Mutating a nanobody against a cupin domain

A tryptophan, flanked by other aromatic side chains and by charged ones, marks the site studied here on the (S)-ureidoglycine aminohydrolase cupin domain-containing protein of Conexibacter arvalis. The binder is a nanobody, numbered sequentially along its chain. All structures and binding changes come from computer prediction, not laboratory measurement.

Target sequence: MAMHRMETAGAALTPAGRKATTIAGDPVEAWTALYEDERVEVGVWECTPGSFTSHWDGRTESIHVISGEGTLIEEDGTRHELTPGALVVMPAGARGTWEIRETIVKSYTIVQSG

Starting nanobody: QVQLVESGGGLVQAGGSLRLSCAASGSKFRLLLMGWYRQAPGKQREVVATSSIGGITTYADSVKGRFTISRDNDKNTVDLQMNNLKPEDTADYYCRALRFAPGGNESDYWGQGTQVTVSS

A model of the two together, with the target as the first chain:
């Protein structure tokens, strides 16, 4: 099977529009998948400043922050800073709020619950 | 955009069988979490069965052993085989598709529904 590779710096991302769950600002996301199959998706995502809610029903997502600044906040108020080099995992069932202050670019891996 | 069209509903006697089909278009079908939901008169919409992207199925307790969800990635369809039908299965049945997004949340699509009536 062939291996897959991309450069994350300056990657061309497909626009996906405004976050439907926006609380504040005008966060707009874009992403592209390097690899995808029935269980796994790997790629690069960006989102502009703003605040919105998210949930990870039926999947776990691991992210590595490449650039930008923000915070991911759990329902109980626990805060996870999102700065370059941060590695964060949202297990299946997680709920959170994003507060993005500078456009975040991240690589991501999504694994479907099986 | 994903568009969903249900078919196969109708009137059936208790103990009978019916097969519902949902055709999906507009997005990569293999990337969609698919499900069947139902809404009886005066009740809230409830999950009946789901089929994950990887083919893992779930069922509501009230339909386990009687209903089977199946997925055909070549035809872009998800079907619900309903056996040993009971009057309490009478409802509008809806197909649902989810496209997961990185960063959480998903794009959520619903069909227009198909009516199932189970007579005693």
């Amino acid at each position: 099977m062939a291996m897959h590779r991309m450069e994350t710096a300056g990657a061309a991302l497909t626009p996906a529009g405004r976050k439907a769950t926006t609380i504040a600002g005008d966060p707009v996301e874009a992403w592209t998948a390097l690899y995808e199959d029935e269980r796994v998706e790997v790629g690069v995502w960006e989102c502009t400043p703003g605040s919105f809610t998210s949930h990870w029903d039926g999947r776990t997502e691991s992210i590595h922050v490449i650039s930008g600044e923000g915070t991911l906040i759990e329902e109980d108020g626990t805060r996870h800073e999102l700065t370059p080099g941060a590695l964060v995992v949202m297990p299946a069932g997680a709920r959170g709020t994003w507060e993005i202050r500078e456009t975040i670019v991240k690589s991501y891996t999504i694994v479907q619950s099986g | 955009q994903v568009q969903l069209v249900e078919s196969g509903g109708g009137l059936v006697q208790a103990g009978g069988s019916l097969r519902l089909s949902c055709a999906a278009s507009g997005s990569k079908f293999r990337l969609l979490l698919m499900g069947w939901y139902r809404q009886a008169p005066g009740k809230q919409r409830e999950v009946v069965a789901t089929s994950s992207i990887g083919g893992i199925t779930t069922y509501a307790d009230s339909v386990k052993g009687r209903f089977t969800i199946s997925r055909d990635n070549d035809k872009n369809t998800v079907d619900l085989q309903m056996n040993n039908l009971k009057p309490e299965d009478t409802a509008d049945y809806y197909c649902r598709a989810l496209r997961f997004a990185p960063g959480g949340n998903e794009s959520d699509y619903w069909g227009q529904g198909t009516q199932v009536t189970v007579s005693s």

That tryptophan is the target's W45. At the start, the nanobody's CDR3 loop lies against it and nearby W31, Y108 and I110, while CDR1 meets the target's E36 and CDR2 reaches its E38, Q112 and G114. Each variant is made from the best design so far, called the reference, and compared with it.

G104S would impair predicted recognition of the target. True?

Result: True, predicted recognition is impaired. In CDR3, the backbone of G104 hydrogen-bonds to target K19, whereas the serine variant cannot be placed reliably. Glycine may allow a tight turn that a side chain disturbs.

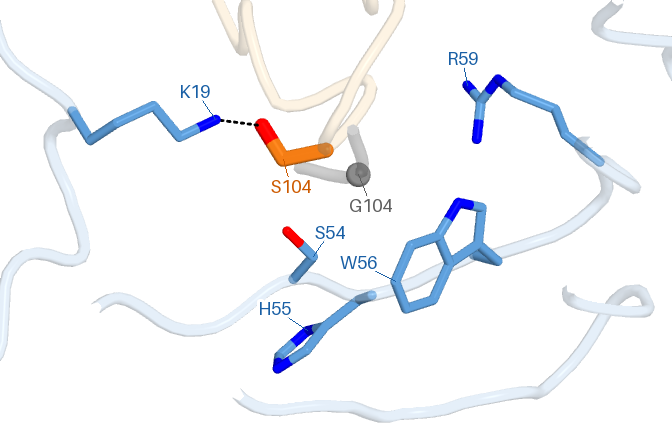
G104S near target K19, S54 and R59, with the old side chain gray, the new one orange and target residues blue. The close-ups each come from a single predicted structure, whose polar contacts are dashed; the text counts only contacts that most of the models share.

Is the modelled interaction likely to be reinforced by P102V?

Result: No, it is likely undermined. P102 in CDR3 rests against target W31, W45, Y108 and I110, and its backbone hydrogen-bonds to W45. With valine the pose is uncertain. Valine is also nonpolar, so proline's ring shape and rigidity may be what counts.

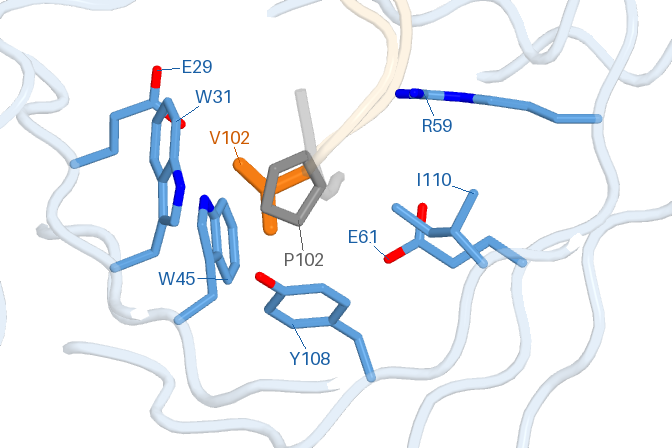
P102V with target W31, W45, Y108 and I110.

Does I53S/N105T compromise predicted recognition?

Result: No, predicted recognition is about the same, and the reference stays. I53 in CDR2 touches target E38 and Q112, while N105 in CDR3 hydrogen-bonds to target T21, T53, H55 and R59. The variant has no dependable pose, so contacts cannot explain the tie.

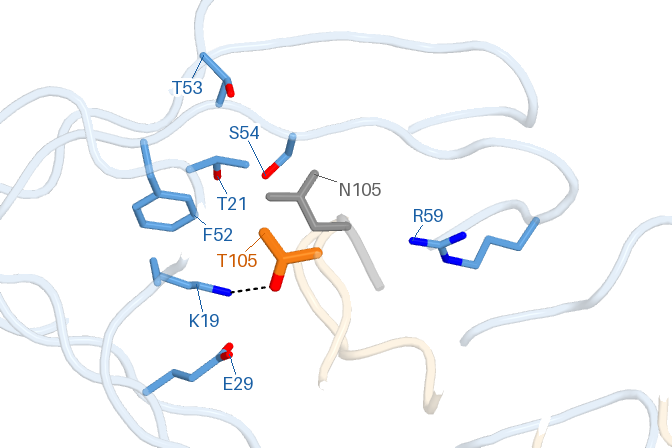
N105T with target T21, T53, S54 and R59.

Is the P102F/N105Y variant expected to bind less well than the reference?

Result: Yes, it is predicted to bind less well. Large aromatic rings replace the proline in the target's aromatic patch and the hydrogen-bonding asparagine, and no clear pose emerges. Crowding is plausible, but either mutation could be responsible.

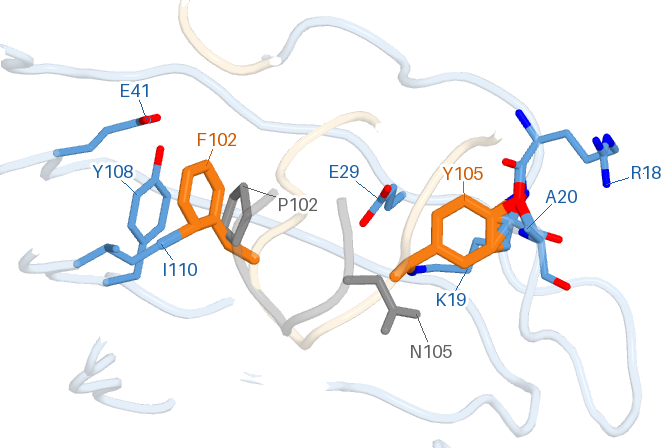
P102F/N105Y with target K19, E29, Y108 and I110.

Is it correct that R30E/G104S outperforms the reference in predicted binding?

Result: Incorrect; it is predicted to underperform, with an unsettled pose. R30 in CDR1 only grazes target E36 and D37, which might repel a glutamate. However, G104S is already a setback alone, so the charge reversal cannot be judged separately.

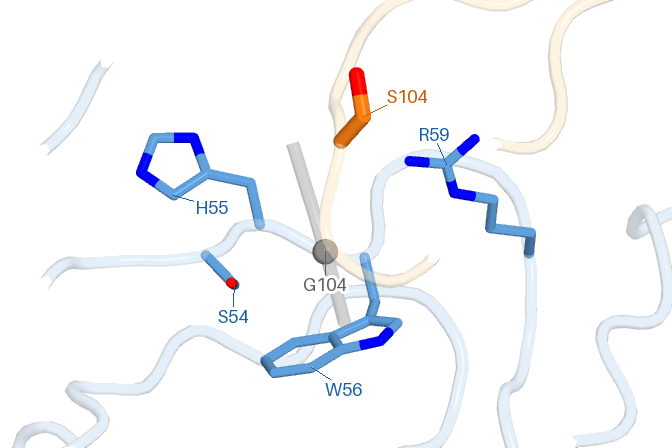
G104S with target S54, H55, W56 and R59.

F100L/A101F would impair predicted recognition. True?

Result: True, recognition suffers in the prediction. In CDR3, F100 leans on target R59, while A101 touches target W31 and bonds to R59 through its backbone. The variant's position is unclear. Phenylalanine may be too bulky at 101, though neither mutation is tested alone.

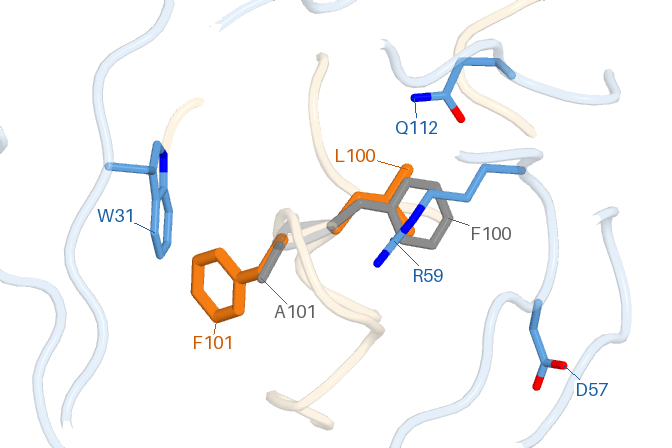
F100L/A101F with target W31, D57, R59 and Q112.

Is P102I/E106F likely to reinforce the modelled interaction?

Result: No, it likely undermines it. The proline beside target W45 becomes a branched side chain, and CDR3's E106, which just brushes target H55, loses its charge. No trustworthy pose results. This fits a preference for proline at 102 without ruling out harm from E106F.

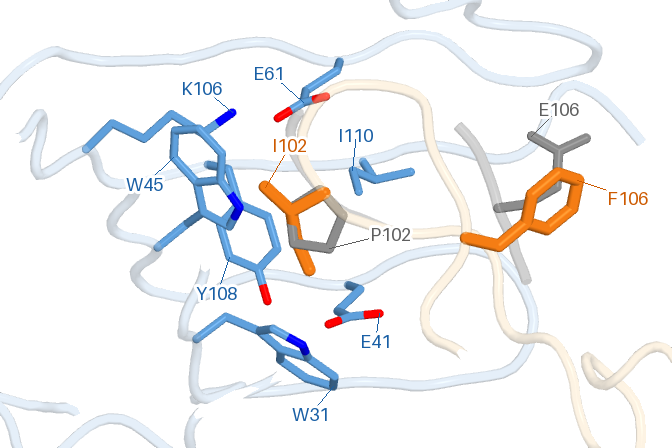
P102I/E106F with target W31, W45, Y108 and I110.

Does F100P/G103A compromise predicted recognition?

Result: No, predicted recognition improves, and this variant becomes the reference. P100 still lies against target R59. A103 keeps the glycine's backbone hydrogen bonds to target S54, E61 and W98, and adds contact with the W45 and W98 rings. Elsewhere, the binder's R30 gains a salt bridge to target E38 and N105 a hydrogen bond to H55, while P102 loses its bond to W45. The methyl may fill a small hollow and the proline may stiffen CDR3, but their shares are unknown.

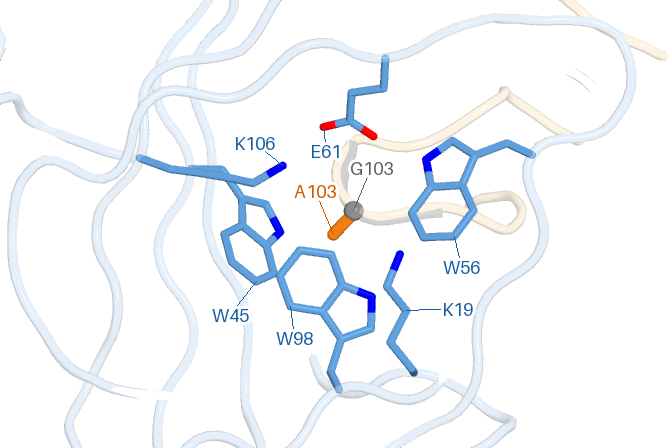
G103A with target W45, E61 and W98.

Is the A103L variant expected to bind less well than the reference?

Result: Yes, far less well in the prediction. Alanine nestles between target W45 and W98, whereas the leucine variant finds no convincing placement. The hollow apparently accepts a methyl group but not a long, branched chain.

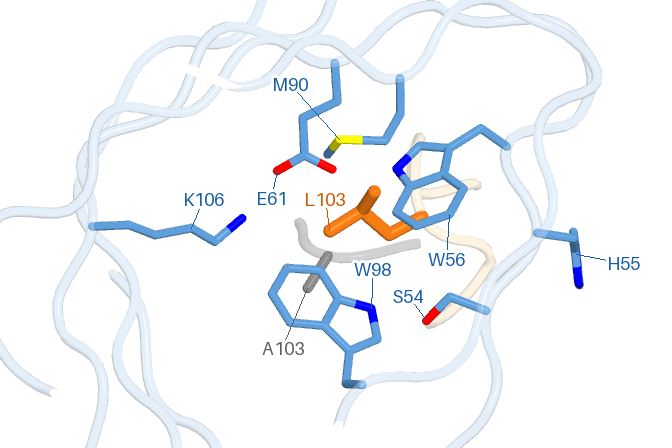
A103L laid onto the earlier design's pose, with target W56, E61, M90 and W98.

Is it correct that S27D/G104P outperforms the reference in predicted binding?

Result: Incorrect; it is predicted to underperform badly, and its pose is unresolved. S27 in CDR1 skims target E36, so aspartate could bring like charges together. Proline at 104 restricts the backbone and removes its NH group, which may upset the turn by target K19. Either could contribute.

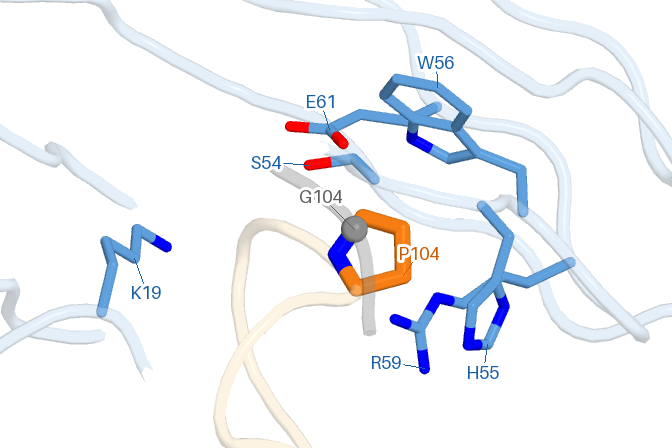
G104P with target K19, S54, R59 and E61.

S107A would impair predicted recognition. True?

Result: Not true; predicted recognition improves, and S107A is kept. In CDR3, serine has only slight contact with target W31, and alanine has no lasting contact. The binder's S27 now meets target E36 and its K28 forms a salt bridge with E41, so the benefit is probably indirect.

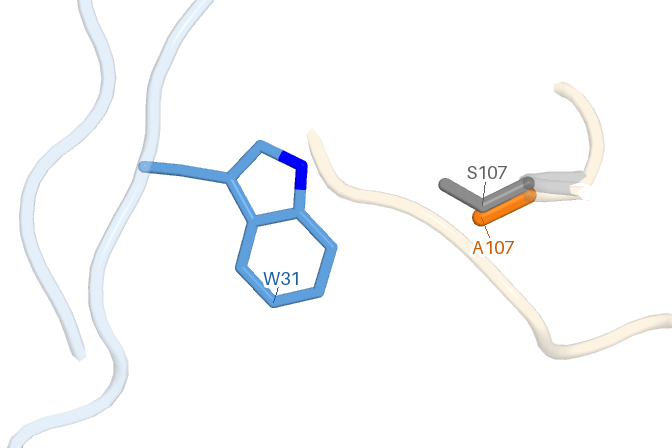
S107A with target W31.

Is the modelled interaction likely to be reinforced by S52T?

Result: Yes, likely reinforced, giving a new reference. Neither side chain at this CDR2 position holds a contact with the target. The binder's F29 settles against target R39, V40 and E41, while the recent S27 and K28 contacts disappear, as does one between Q1 and target T14. Threonine may shift how the neighbouring CDR1 sits.

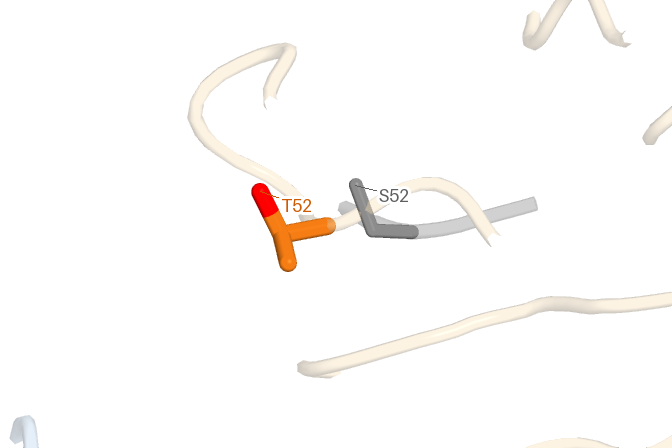
S52T, with no target residue close enough to draw.

Does G104P/N105R compromise predicted recognition?

Result: Yes, predicted recognition is severely compromised, and the pose becomes unreliable. N105 lies against target K19, S54 and H55 amid a web of hydrogen bonds. Arginine would bring length and positive charge near K19 and R59, but G104P also appears in an earlier steep decline and might suffice alone.

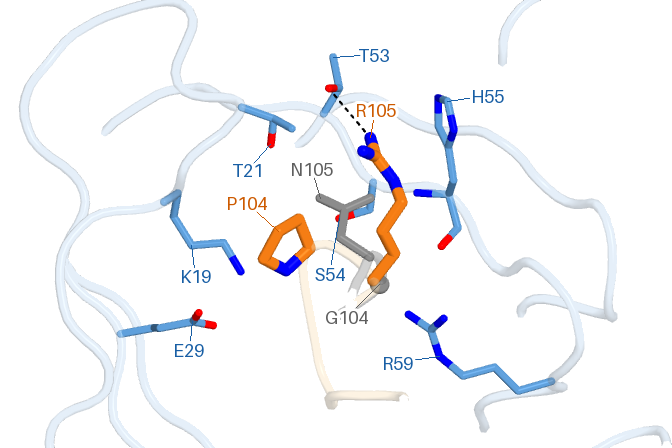
G104P/N105R with target K19, T21, H55 and R59.

Is the L32I/I53S variant expected to bind less well than the reference?

Result: No, it is predicted to bind better, and both mutations carry forward. CDR1 position 32 trades a glancing contact with target Q112 for one with R59. Position 53 now stays clear of the target with either side chain. The binder's G104 loses its bond to K19 and N105 some contact with H55, so contacts do not explain the gain.

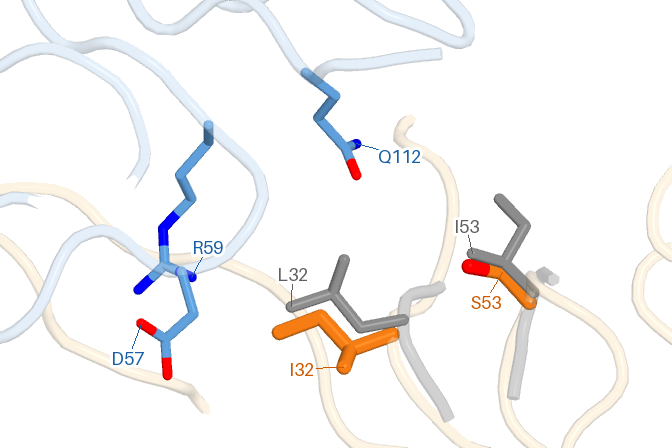
L32I/I53S with target D57, R59 and Q112.

Is it correct that F29Y outperforms the reference in predicted binding?

Result: Incorrect; it is predicted to underperform. F29 in CDR1 sits against target R39, V40, E41, I110 and Q112, and tyrosine keeps all but I110. CDR3 gains hydrogen bonds to target R59 and H55 but loses one to E61. The added hydroxyl may hold the ring away from the nonpolar I110.

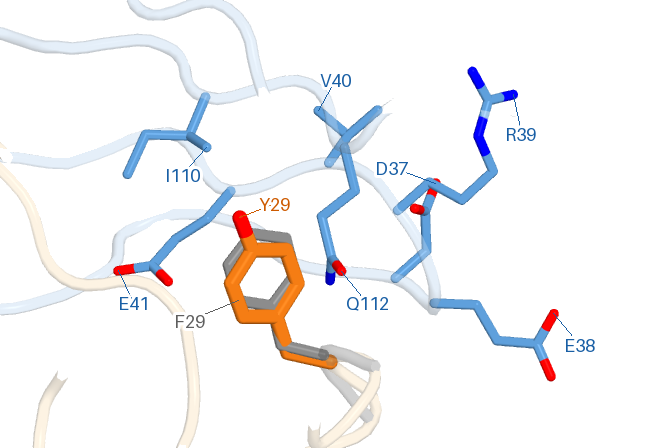
F29Y with target R39, V40, E41, I110 and Q112.

G54D/L98V would impair predicted recognition. True?

Result: Not true; predicted recognition improves, and the pair joins the reference. Neither position 54 in CDR2 nor 98 in CDR3 stays in contact with the target, before or after. Hydrogen bonds form from the binder's R30, A101 and G104 to target Q112, R59 and K19 respectively, while G104 lets go of E61. Either mutation may be adjusting the loops from behind.

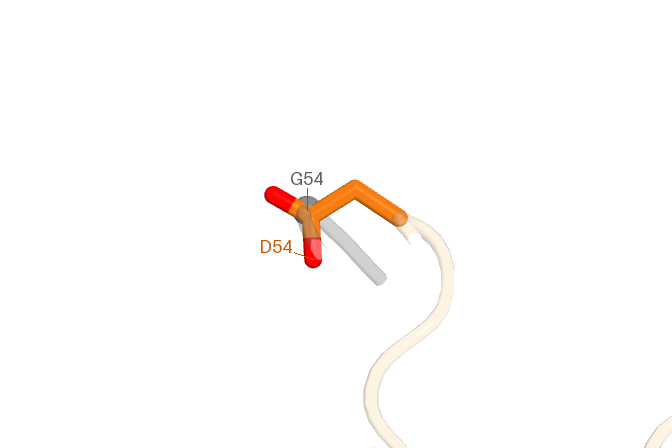
G54D, with no target residue near enough to show.

Is R30M/P102R likely to reinforce the modelled interaction?

Result: No, it likely undermines it greatly. M30 keeps the backbone bonds to target E38 and Q112 but loses arginine's packing there and its side-chain bonds to Q112 and S113. R102 gains a salt bridge with target E41 but gives up I110. The binder's R99 also loses target W31 and E36, and its E106 nears the like-charged D57. The new salt bridge seems poor compensation.

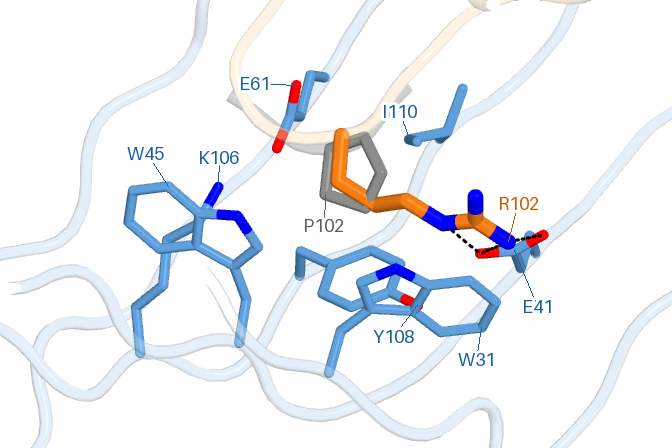
P102R with target W31, E41, W45, Y108 and I110.

Does S27L/R30N compromise predicted recognition?

Result: Yes, predicted recognition falls sharply. Leucine cannot make the hydrogen bond that S27 now forms with target E36. N30 holds on to target E38 but loses arginine's side-chain bonds to Q112 and S113, probably because it is shorter. The binder's R99 again loses target W31 and E36. New hydrogen bonds to target D37, E61 and E29 do not make up for this, and the blame cannot be split between the mutations.

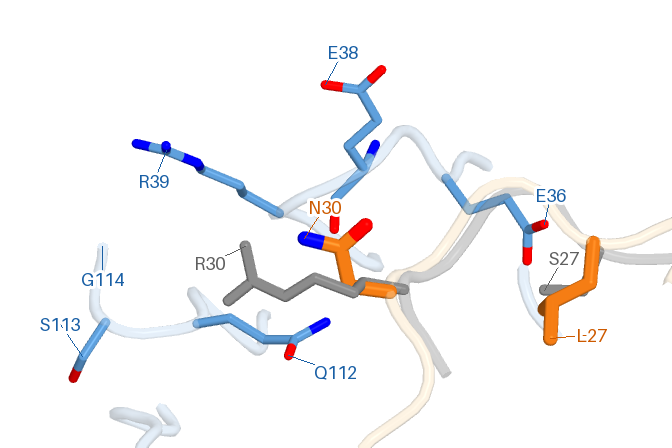
S27L/R30N with target E36, E38, Q112 and S113.

The best design overall carries L32I/S52T/I53S/G54D/L98V/F100P/G103A/S107A. It is predicted to bind far better than the start, and its interface is modelled with confidence.

Final nanobody: QVQLVESGGGLVQAGGSLRLSCAASGSKFRLILMGWYRQAPGKQREVVATSTSDGITTYADSVKGRFTISRDNDKNTVDLQMNNLKPEDTADYYCRAVRPAPAGNEADYWGQGTQVTVSS

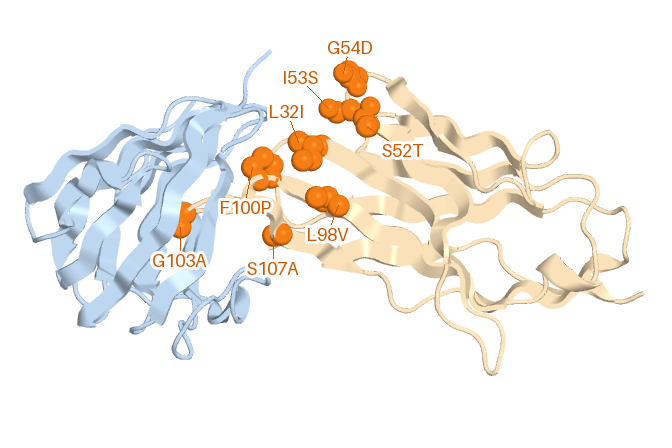
The final complex, with the target pale blue, the binder pale orange and side chains that differ from the start as orange spheres.

What does this target want from a binder? The predictions favor a compact CDR3 tip: proline at 102 against target W31, W45, Y108 and I110, alanine at 103 between W45 and W98, and glycine at 104 by K19. Proline at 100 accompanies that alanine. N105 supplies hydrogen bonds around target T21 and H55, although a variant with threonine there holds level. Charges pair up alongside, binder R99 with target E36 and E41, and binder E106 with target R59.

In CDR1, the predictions favor phenylalanine at 29, reaching target I110. Paired mutations also point to serine at 27 for target E36 and a long hydrogen-bonding arginine at 30 for Q112 and S113. Modest changes away from direct contact, such as S52T and S107A, can help too. They argue against replacing P102 or G104, putting a bulky side chain at 103, or adding a hydroxyl to F29.